# Fitting a helical minibinder to transcription elongation factor GreA

This site on GreA, from Candidatus Spechtbacteria, poses a mixed chemical problem. Prolines and other nonpolar side chains lie among serines, charged residues and exposed backbone, so a binder has to cover greasy patches while supplying partners for the polar groups it buries.

Target: MATKITKEERDKLSVELEKLKKKDRPQVARDLKEAISQGDLSENAAYSEAKERQSEIETRVREIEQKLANAEIIEEGEGSDGIEVGSLFKVIDEDTKQERSFSIVGPEVSSPSDGKVSFDSPIGSAFLGRKEGDLVEVTTPGGKRKYRVLKVK

Starting binder, 68 residues: QYSLAEQAFEYAYMFNPYPEIILKNAEKFLKAFLKDNGLEGMSKKEKKKLLKEFKKRLKEEKEYLDNQ

Co-folded model of the target and the binder:
Amino acid sequence: MATKITKEERDKLSVELEKLKKKDRPQVARDLKEAISQGDLSENAAYSEAKERQSEIETRVREIEQKLANAEIIEEGEGSDGIEVGSLFKVIDEDTKQERSFSIVGPEVSSPSDGKVSFDSPIGSAFLGRKEGDLVEVTTPGGKRKYRVLKVK
Amino acid sequence: QYSLAEQAFEYAYMFNPYPEIILKNAEKFLKAFLKDNGLEGMSKKEKKKLLKEFKKRLKEEKEYLDNQ
Repeated sequence: MATKITKEERDKLSVELEKLKKKDRPQVARDLKEAISQGDLSENAAYSEAKERQSEIETRVREIEQKLANAEIIEEGEGSDGIEVGSLFKVIDEDTKQERSFSIVGPEVSSPSDGKVSFDSPIGSAFLGRKEGDLVEVTTPGGKRKYRVLKVK
Repeated sequence: QYSLAEQAFEYAYMFNPYPEIILKNAEKFLKAFLKDNGLEGMSKKEKKKLLKEFKKRLKEEKEYLDNQ
């Protein structure tokens, strides 16, 4: 199943993959070699621990490689006239009159304190494609909320 | 009635529908919930208890979804 990720998420995964391949994998290979030099592998705790770490590293490498190979890159928009992934926009809650700023991001980088909403969250999905002046209804567990888009930057 | 942990879960869900991702960042999500709801004055002991309950609620949701 294709994984939808942003360019930022792809870059973070690529950096992690490089570290695993260029630092962690060689280090565990050295640890295994050192443990093997002690002899009797059947009772060797250092060997068992290093082997477990190697398995974890190889599992994570495969996981990242699969995610990157199957990823559908969601492009961040520039100069668009509607809200898209990467857009910064301001809304007003029609009931409370409280203004709030949001940006739409991938789920791995979402952050309520920064107003970063996942594109597949209730808030994010409701605002994709919307324009300044639009009245948007978001379904929440506490009921429906109405927002108006004030500005798309 | 809604507990604070359930309210925090509902708040976090509005930003991210993946309980496993919220769980990795539980302290950050809870801090934002407290700020947005005017609860930053809560005692350290109460915040620690709420974090534990919030994490429990997130683990229950992940387990529920994994079994679907």

Nothing here has been made or assayed: the structures and the effects on binding are all computed.

The binder initially docks through its first helix, a short loop at positions 16–18 and its second helix. Each variant is built on the incumbent, the best design so far, and compared with it.

## M14P+N16A+F29Y

This variant comes out far behind in the prediction, with no reliable pose. Binder M14, late in the first helix, hydrogen-bonds through its backbone to target S121, while loop residue N16 bonds to target S110 and the backbone of P107. Proline could distort the helix and alanine lacks asparagine's amide, but neither can be separated from the change at F29, which rests on target P112. The starting design stays.

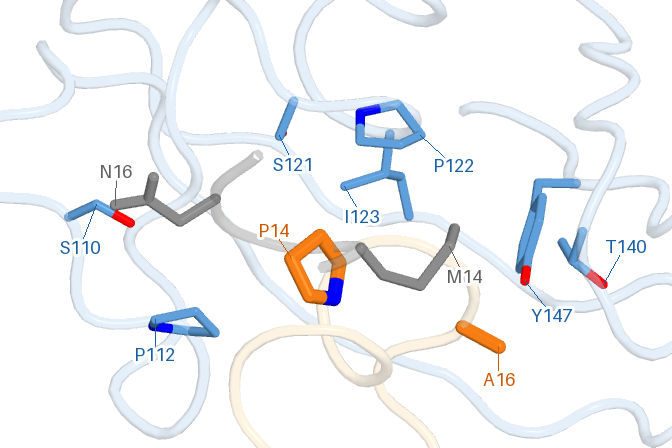
M14P and N16A near target S110, S121 and I123, with old side chains in gray, new ones in orange and target residues in blue. These views use one predicted model apiece and draw its polar contacts as dashes; the text counts only contacts that most of the models share.

## Y13L+N16L+Y18H

The modelled interaction gets much weaker. The binder shifts, L13 only grazes target P122, and M14 loses that proline. In the loop, H18 keeps tyrosine's hydrogen bond to target D120 but not its packing there, and L16 touches target P107 and S110 without bonding to either. All three replacements are dropped.

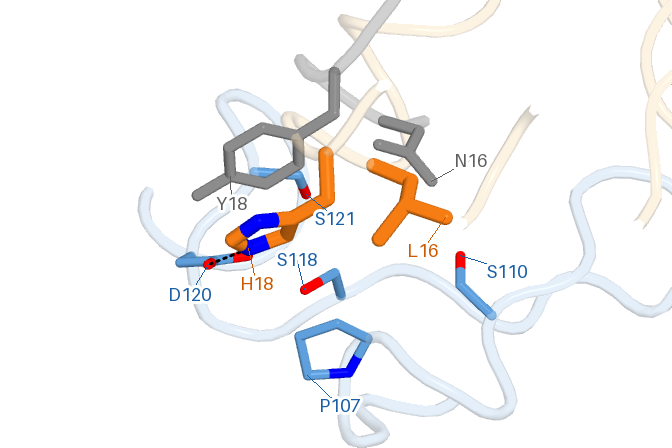
N16L and Y18H with target P107, S110 and D120.

## N16L

With N16L alone, computed binding goes down sharply and no dependable pose emerges. Leucine is close to asparagine in size, so the likely cost is losing the amide that pairs with the target's P107 backbone and S110. The binder keeps N16.

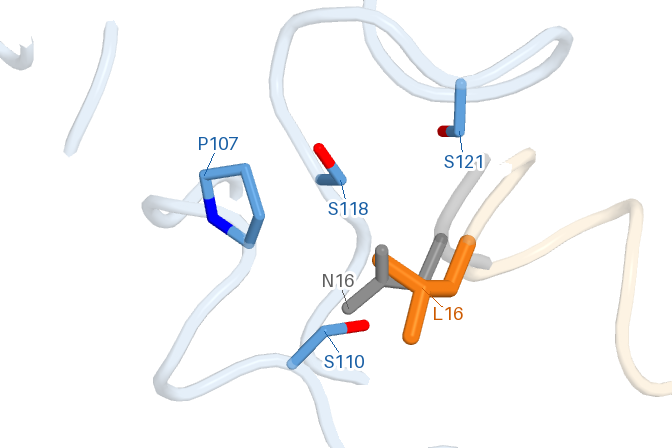
N16L beside target P107 and S110.

## P17I

P17I is superior by the score and becomes the incumbent. The loop proline packs against target D120 and S121, whereas isoleucine touches only D120, and binder M14 loses target P122. Those contacts do not explain the gain. Releasing proline's backbone constraint may let the loop settle better.

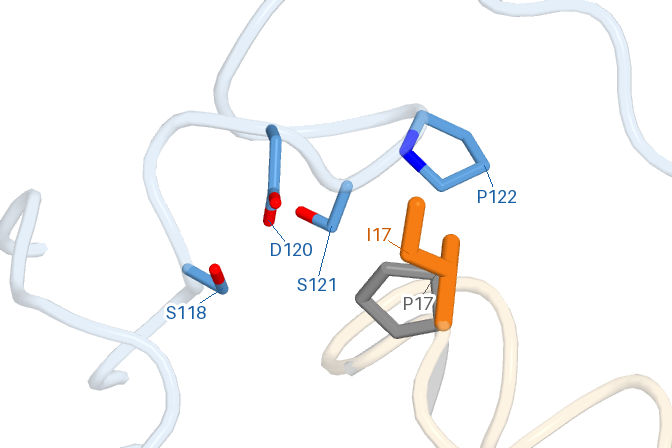
P17I next to target D120 and S121.

## M14P+Y18S+K24E

This combination is far inferior by the score and cannot be placed with confidence. Proline again threatens the helix at M14, whose backbone now bonds to target I123 as well as S121. Serine removes the Y18 ring from target P107 and D120, and K24E reverses the second-helix charge that pairs with target E108. Any of these could contribute, and none is kept.

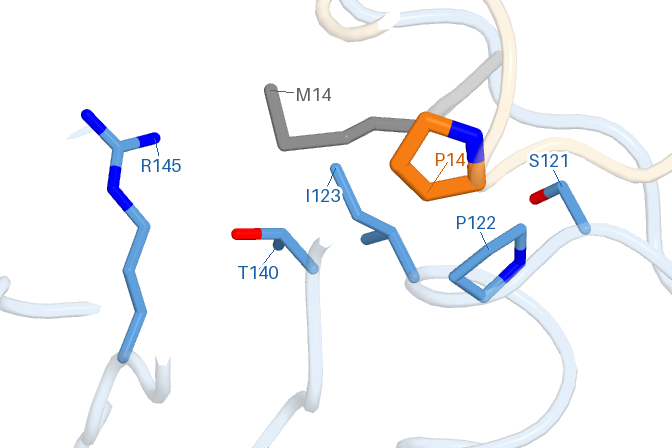
M14P near target S121, I123 and T140, with the variant laid onto the earlier pose.

## F15L

The variant falls far behind in the prediction, without a trustworthy pose. Binder F15, at the end of the first helix, sits among target R100, F102, P112, V117 and I123. Leucine is hydrophobic too, but probably lacks the reach and flat face to fill this pocket. It is discarded.

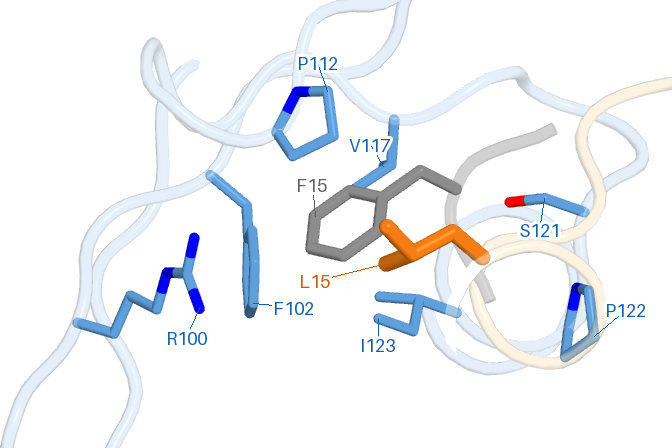
F15L among target R100, F102, P112, V117 and I123, with the variant laid onto the earlier pose.

## M14A+F15Y+F29Y

The modelled interaction gets stronger, and all three replacements carry forward. Binder A14 retains the backbone bonds to target S121 and I123 and still packs on I123 and T140, suggesting that methionine's length is unnecessary. Y15 keeps a ring in the pocket, hydrogen-bonds to target R100 and adds a backbone bond with S110. Y29 stays on target P112.

Elsewhere, binder E10 reaches target G142 and Y13 reaches P141, while N16 trades its bond to target S110 for packing. The R100 bond is an appealing explanation, but credit belongs to the set.

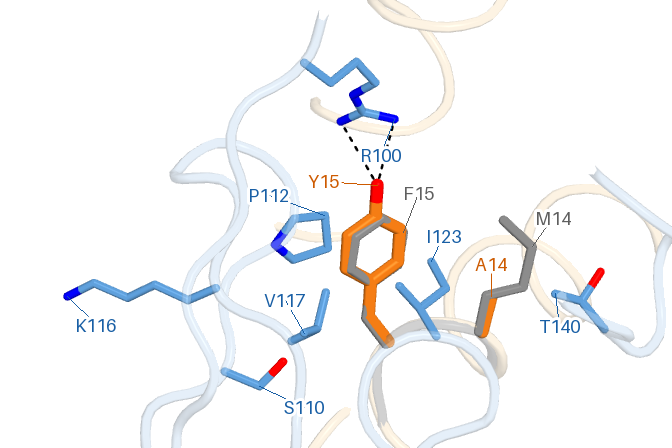
F15Y and M14A with target R100, V117, I123 and T140, the old binder laid onto the new pose.

## E10L+Y11Q+Y29W

Computed binding drops steeply, leaving no credible pose. Binder Y11 and Y29 both lean on target P112 from different helices, and aromatic rings generally suit proline. Glutamine removes one ring and tryptophan enlarges the other, while E10L alters the contact with target P141 and G142. The causes are entangled, and the incumbent stands.

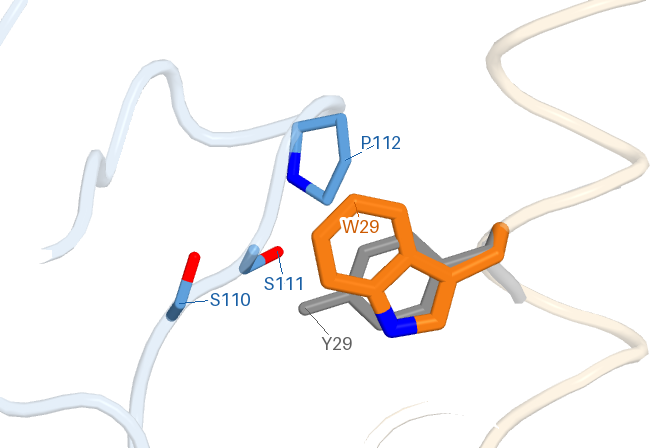
Y29W near target S110, S111 and P112, with the variant laid onto the earlier pose.

## E10K

By the score, E10K is much inferior, and it is set aside. Glutamate in the binder's first helix lies against target P141 and G142, but the lysine ends up on target P112 in a different pose. No salt bridge is lost, so the contacts give no clear reason for the rearrangement.

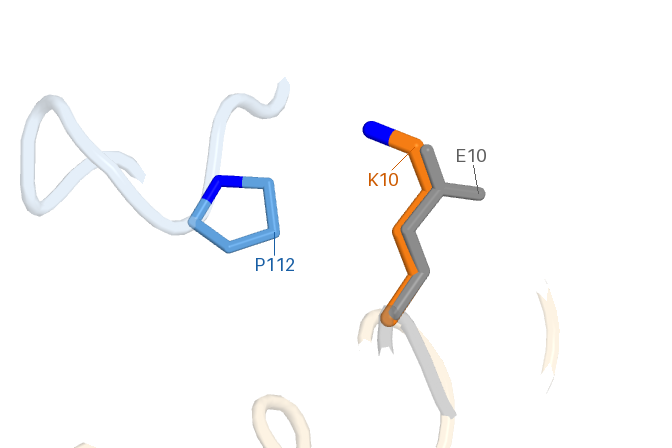
E10K and target P112, with the old binder laid onto the new pose.

## I17P

Restoring the loop proline makes the modelled interaction far weaker. It regains target S121 alongside D120, but the pose shifts and binder E10 leaves target G142. Isoleucine has now been favored in two backgrounds, consistent with loop geometry mattering more than that extra contact. I17 stays.

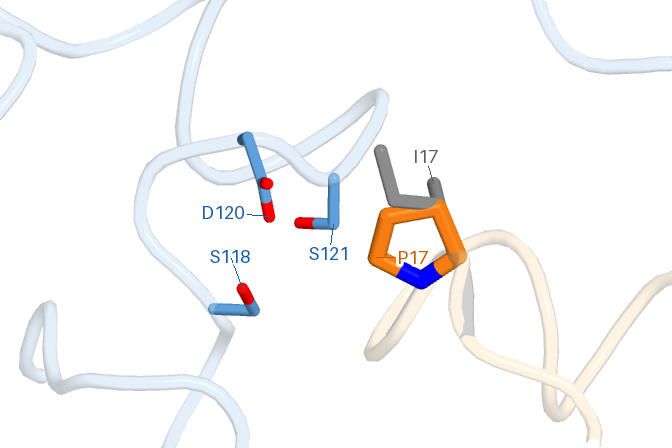
I17P near target D120 and S121, with the old binder laid onto the new pose.

## A14Q+N16A+A32I

The prediction puts this variant far behind and settles on no convincing pose. Both binder alanines lie against the target, A14 on I123 and T140 and A32 on P112 and S113, so larger side chains might crowd them. N16A also removes the amide that bonds to the target's P107 backbone. The set is rejected.

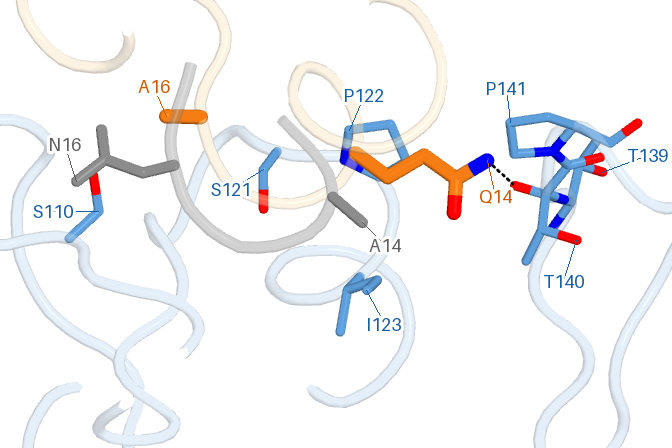
A14Q and N16A near target S110, I123 and T140.

## E10K+I21G+A32S

Computed binding goes down, and the incumbent holds. The binder docks differently: K10 has no lasting partner, S32 moves from target P112 and S113 to P141, and G21 merely brushes target R145. Glycine gives up isoleucine's packing on target P107 and E108 and may loosen the second helix, though E10K alone also changes the pose.

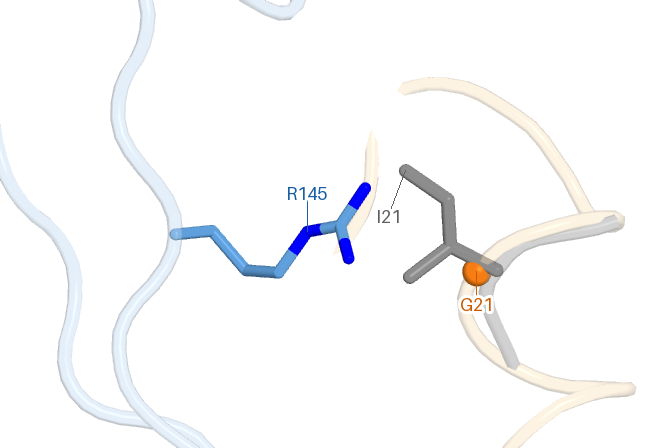
I21G and target R145, with the old binder laid onto the new pose.

## K31D

K31D comes out about level in the prediction and is not adopted. Neither side chain at this second-helix position makes sustained contact with the target, which probably explains the tolerance for charge reversal. Neighboring A32 loses target P112 without evident cost.

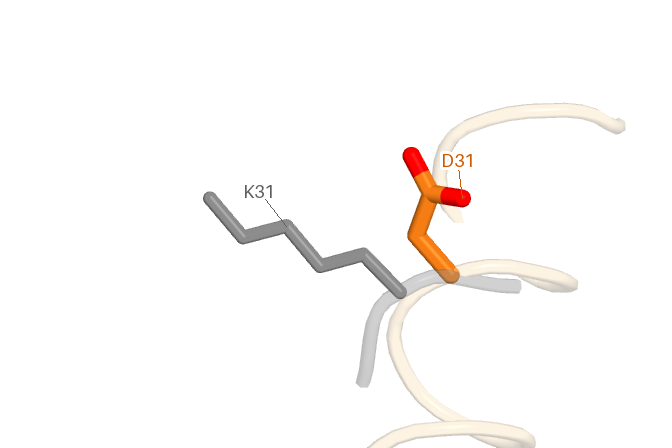
K31D, with no target residue close enough to be drawn.

## Y11I+Y13W+Y29Q

The modelled interaction weakens, so these replacements are left behind. Binder W13 still packs on target P141 and Q29 on P112, but I11 and A32 lose P112. N16 swaps packing for a hydrogen bond to target S110, while Y15 loses its backbone bond there. Thinner coverage of target P112 is a plausible cause.

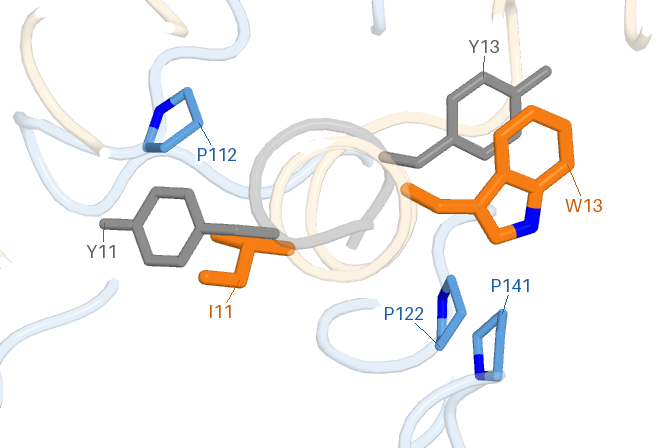
Y13W and Y11I with target P112, P122 and P141.

## A14V+K24I+Y29L

This variant is greatly inferior by the score, with no secure pose, and is dropped. Valine branches right beside the binder backbone that bonds to target S121 and I123. K24I erases salt bridges to target E16 and E108, although it also removes a positive charge near target R60. Y29L takes a ring off target P112. Their separate effects are unknown.

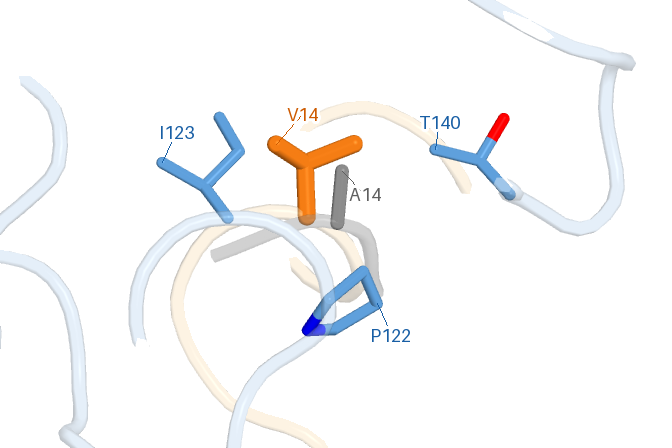
A14V near target P122, I123 and T140.

## A14L

A14L comes out behind in the prediction. Leucine preserves the backbone bonds and adds packing on target P122 and P141, and binder N16 regains its bond to target S110. However, binder E10, Y13 and Y15 lose target G142, P141 and F102, respectively. The branched bulk seems to gain local contact at its neighbors' expense, and alanine remains.

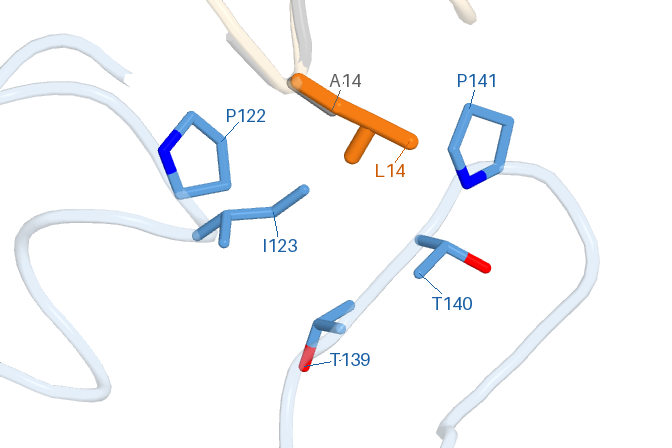
A14L among target P122, I123, T140 and P141.

## Y2E+E10K+Y13M

Computed binding goes up, making this the incumbent. Binder K10 now packs on target P141 and G142 as glutamate did. M13 only skims target P122 and P141, position 2 has no stable contact before or after, and Y15 loses target F102. The contacts do not account for the improvement. Since E10K alone fares badly, its effect evidently depends on Y2E, Y13M or both.

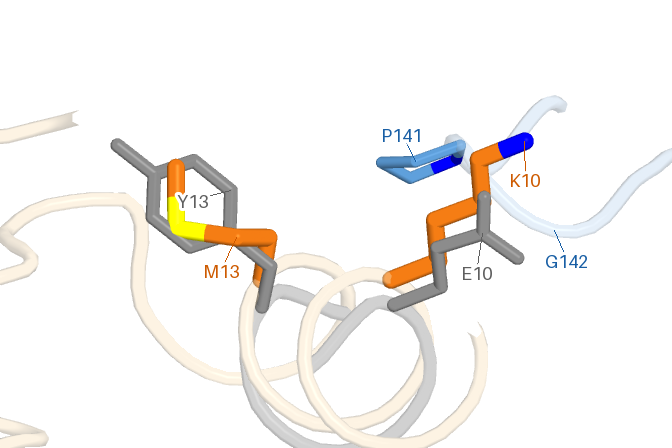
E10K and Y13M beside target P141 and G142.

## I21E

With I21E, the modelled interaction becomes much weaker. Isoleucine packs on target P107 and E108, whereas glutamate forms a salt bridge with target R145 in a different pose. Losing nonpolar cover and bringing an acid toward target E108 probably disfavor the original arrangement. The binder keeps I21.

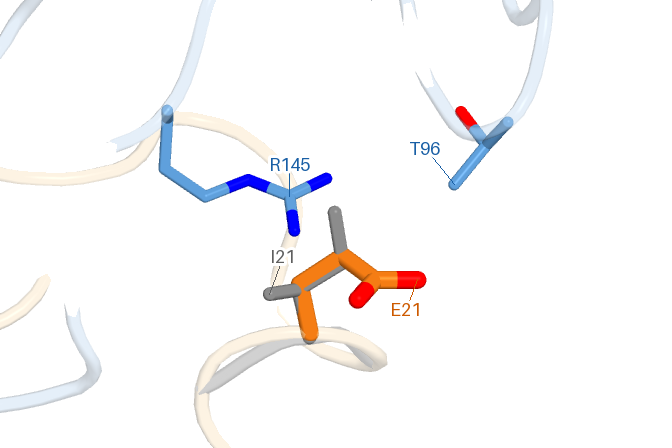
I21E with target T96 and R145, the old binder laid onto the new pose.

## I21H+K24N+A32L

This variant lands far behind in the prediction and is not retained. The pose shifts, with binder H21 bonding to target R145, N24 giving up lysine's salt bridge to target E16, and L32 moving to target P141. Binder K10 leaves target G142, Y11 leaves P112, and A14 loses its bond to S121. Every replacement of I21 accompanies a move toward target R145, suggesting that isoleucine helps fix the binder's orientation.

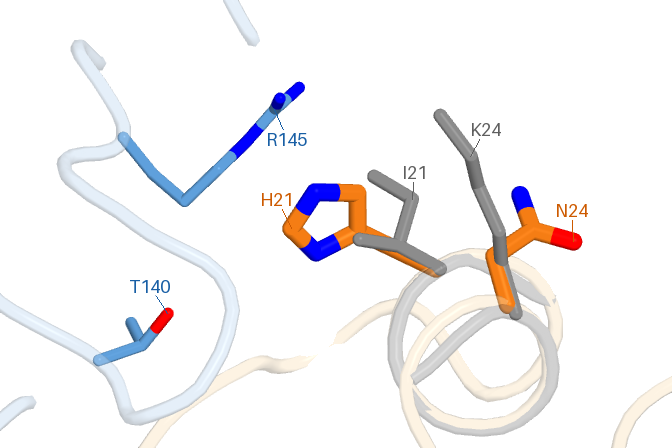
I21H and K24N with target T140 and R145, the old binder laid onto the new pose.

## What this target wants from a binder

The best design carries Y2E+E10K+Y13M+M14A+F15Y+P17I+F29Y. It comes out far ahead of the start in the prediction, with a confidently modelled interface.

Final binder: QESLAEQAFKYAMAYNIYPEIILKNAEKYLKAFLKDNGLEGMSKKEKKKLLKEFKKRLKEEKEYLDNQ

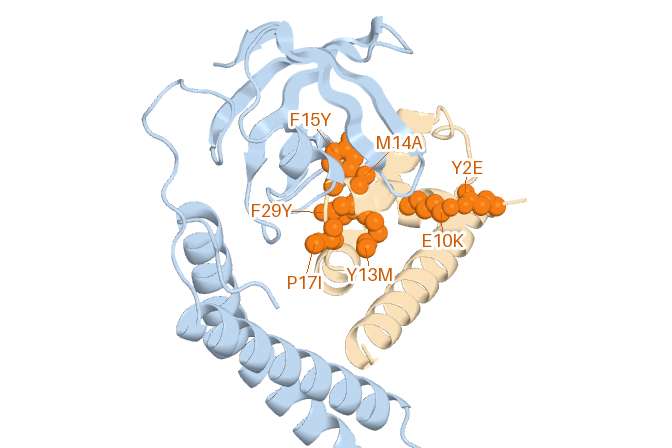
The final complex, with the target in pale blue, the binder in pale orange and side chains that differ from the start as orange spheres.

The predictions favor an aromatic ring at binder position 15, where tyrosine packs on target P112, V117 and I123 and bonds to R100. Beside it, alanine beats leucine at 14. The backbone of these two residues bonds to target S118, S121 and I123.

In the binder's loop, the predictions favor N16 for its amide bond to the target's P107 backbone, and isoleucine over proline at 17. Nonpolar I21 covers target P107 and E108.

Support for the remaining positions is less direct, because they change only in groups or not at all. Binder Y18 packs and bonds at target D120. Y11, Y29 and small A32 surround target P112, with Y29 also bonding to S110 in the final model. Binder K24 and D36 form salt bridges with target E16 and R100, respectively. K10 is favored only in the company of E2 and M13, while position 31 tolerates either charge.

The predictions argue against leucine at binder positions 14, 15 or 16, proline at 17 and an acid at 21. Extra packing or a new salt bridge offers little when it disturbs the rest of the modelled interface.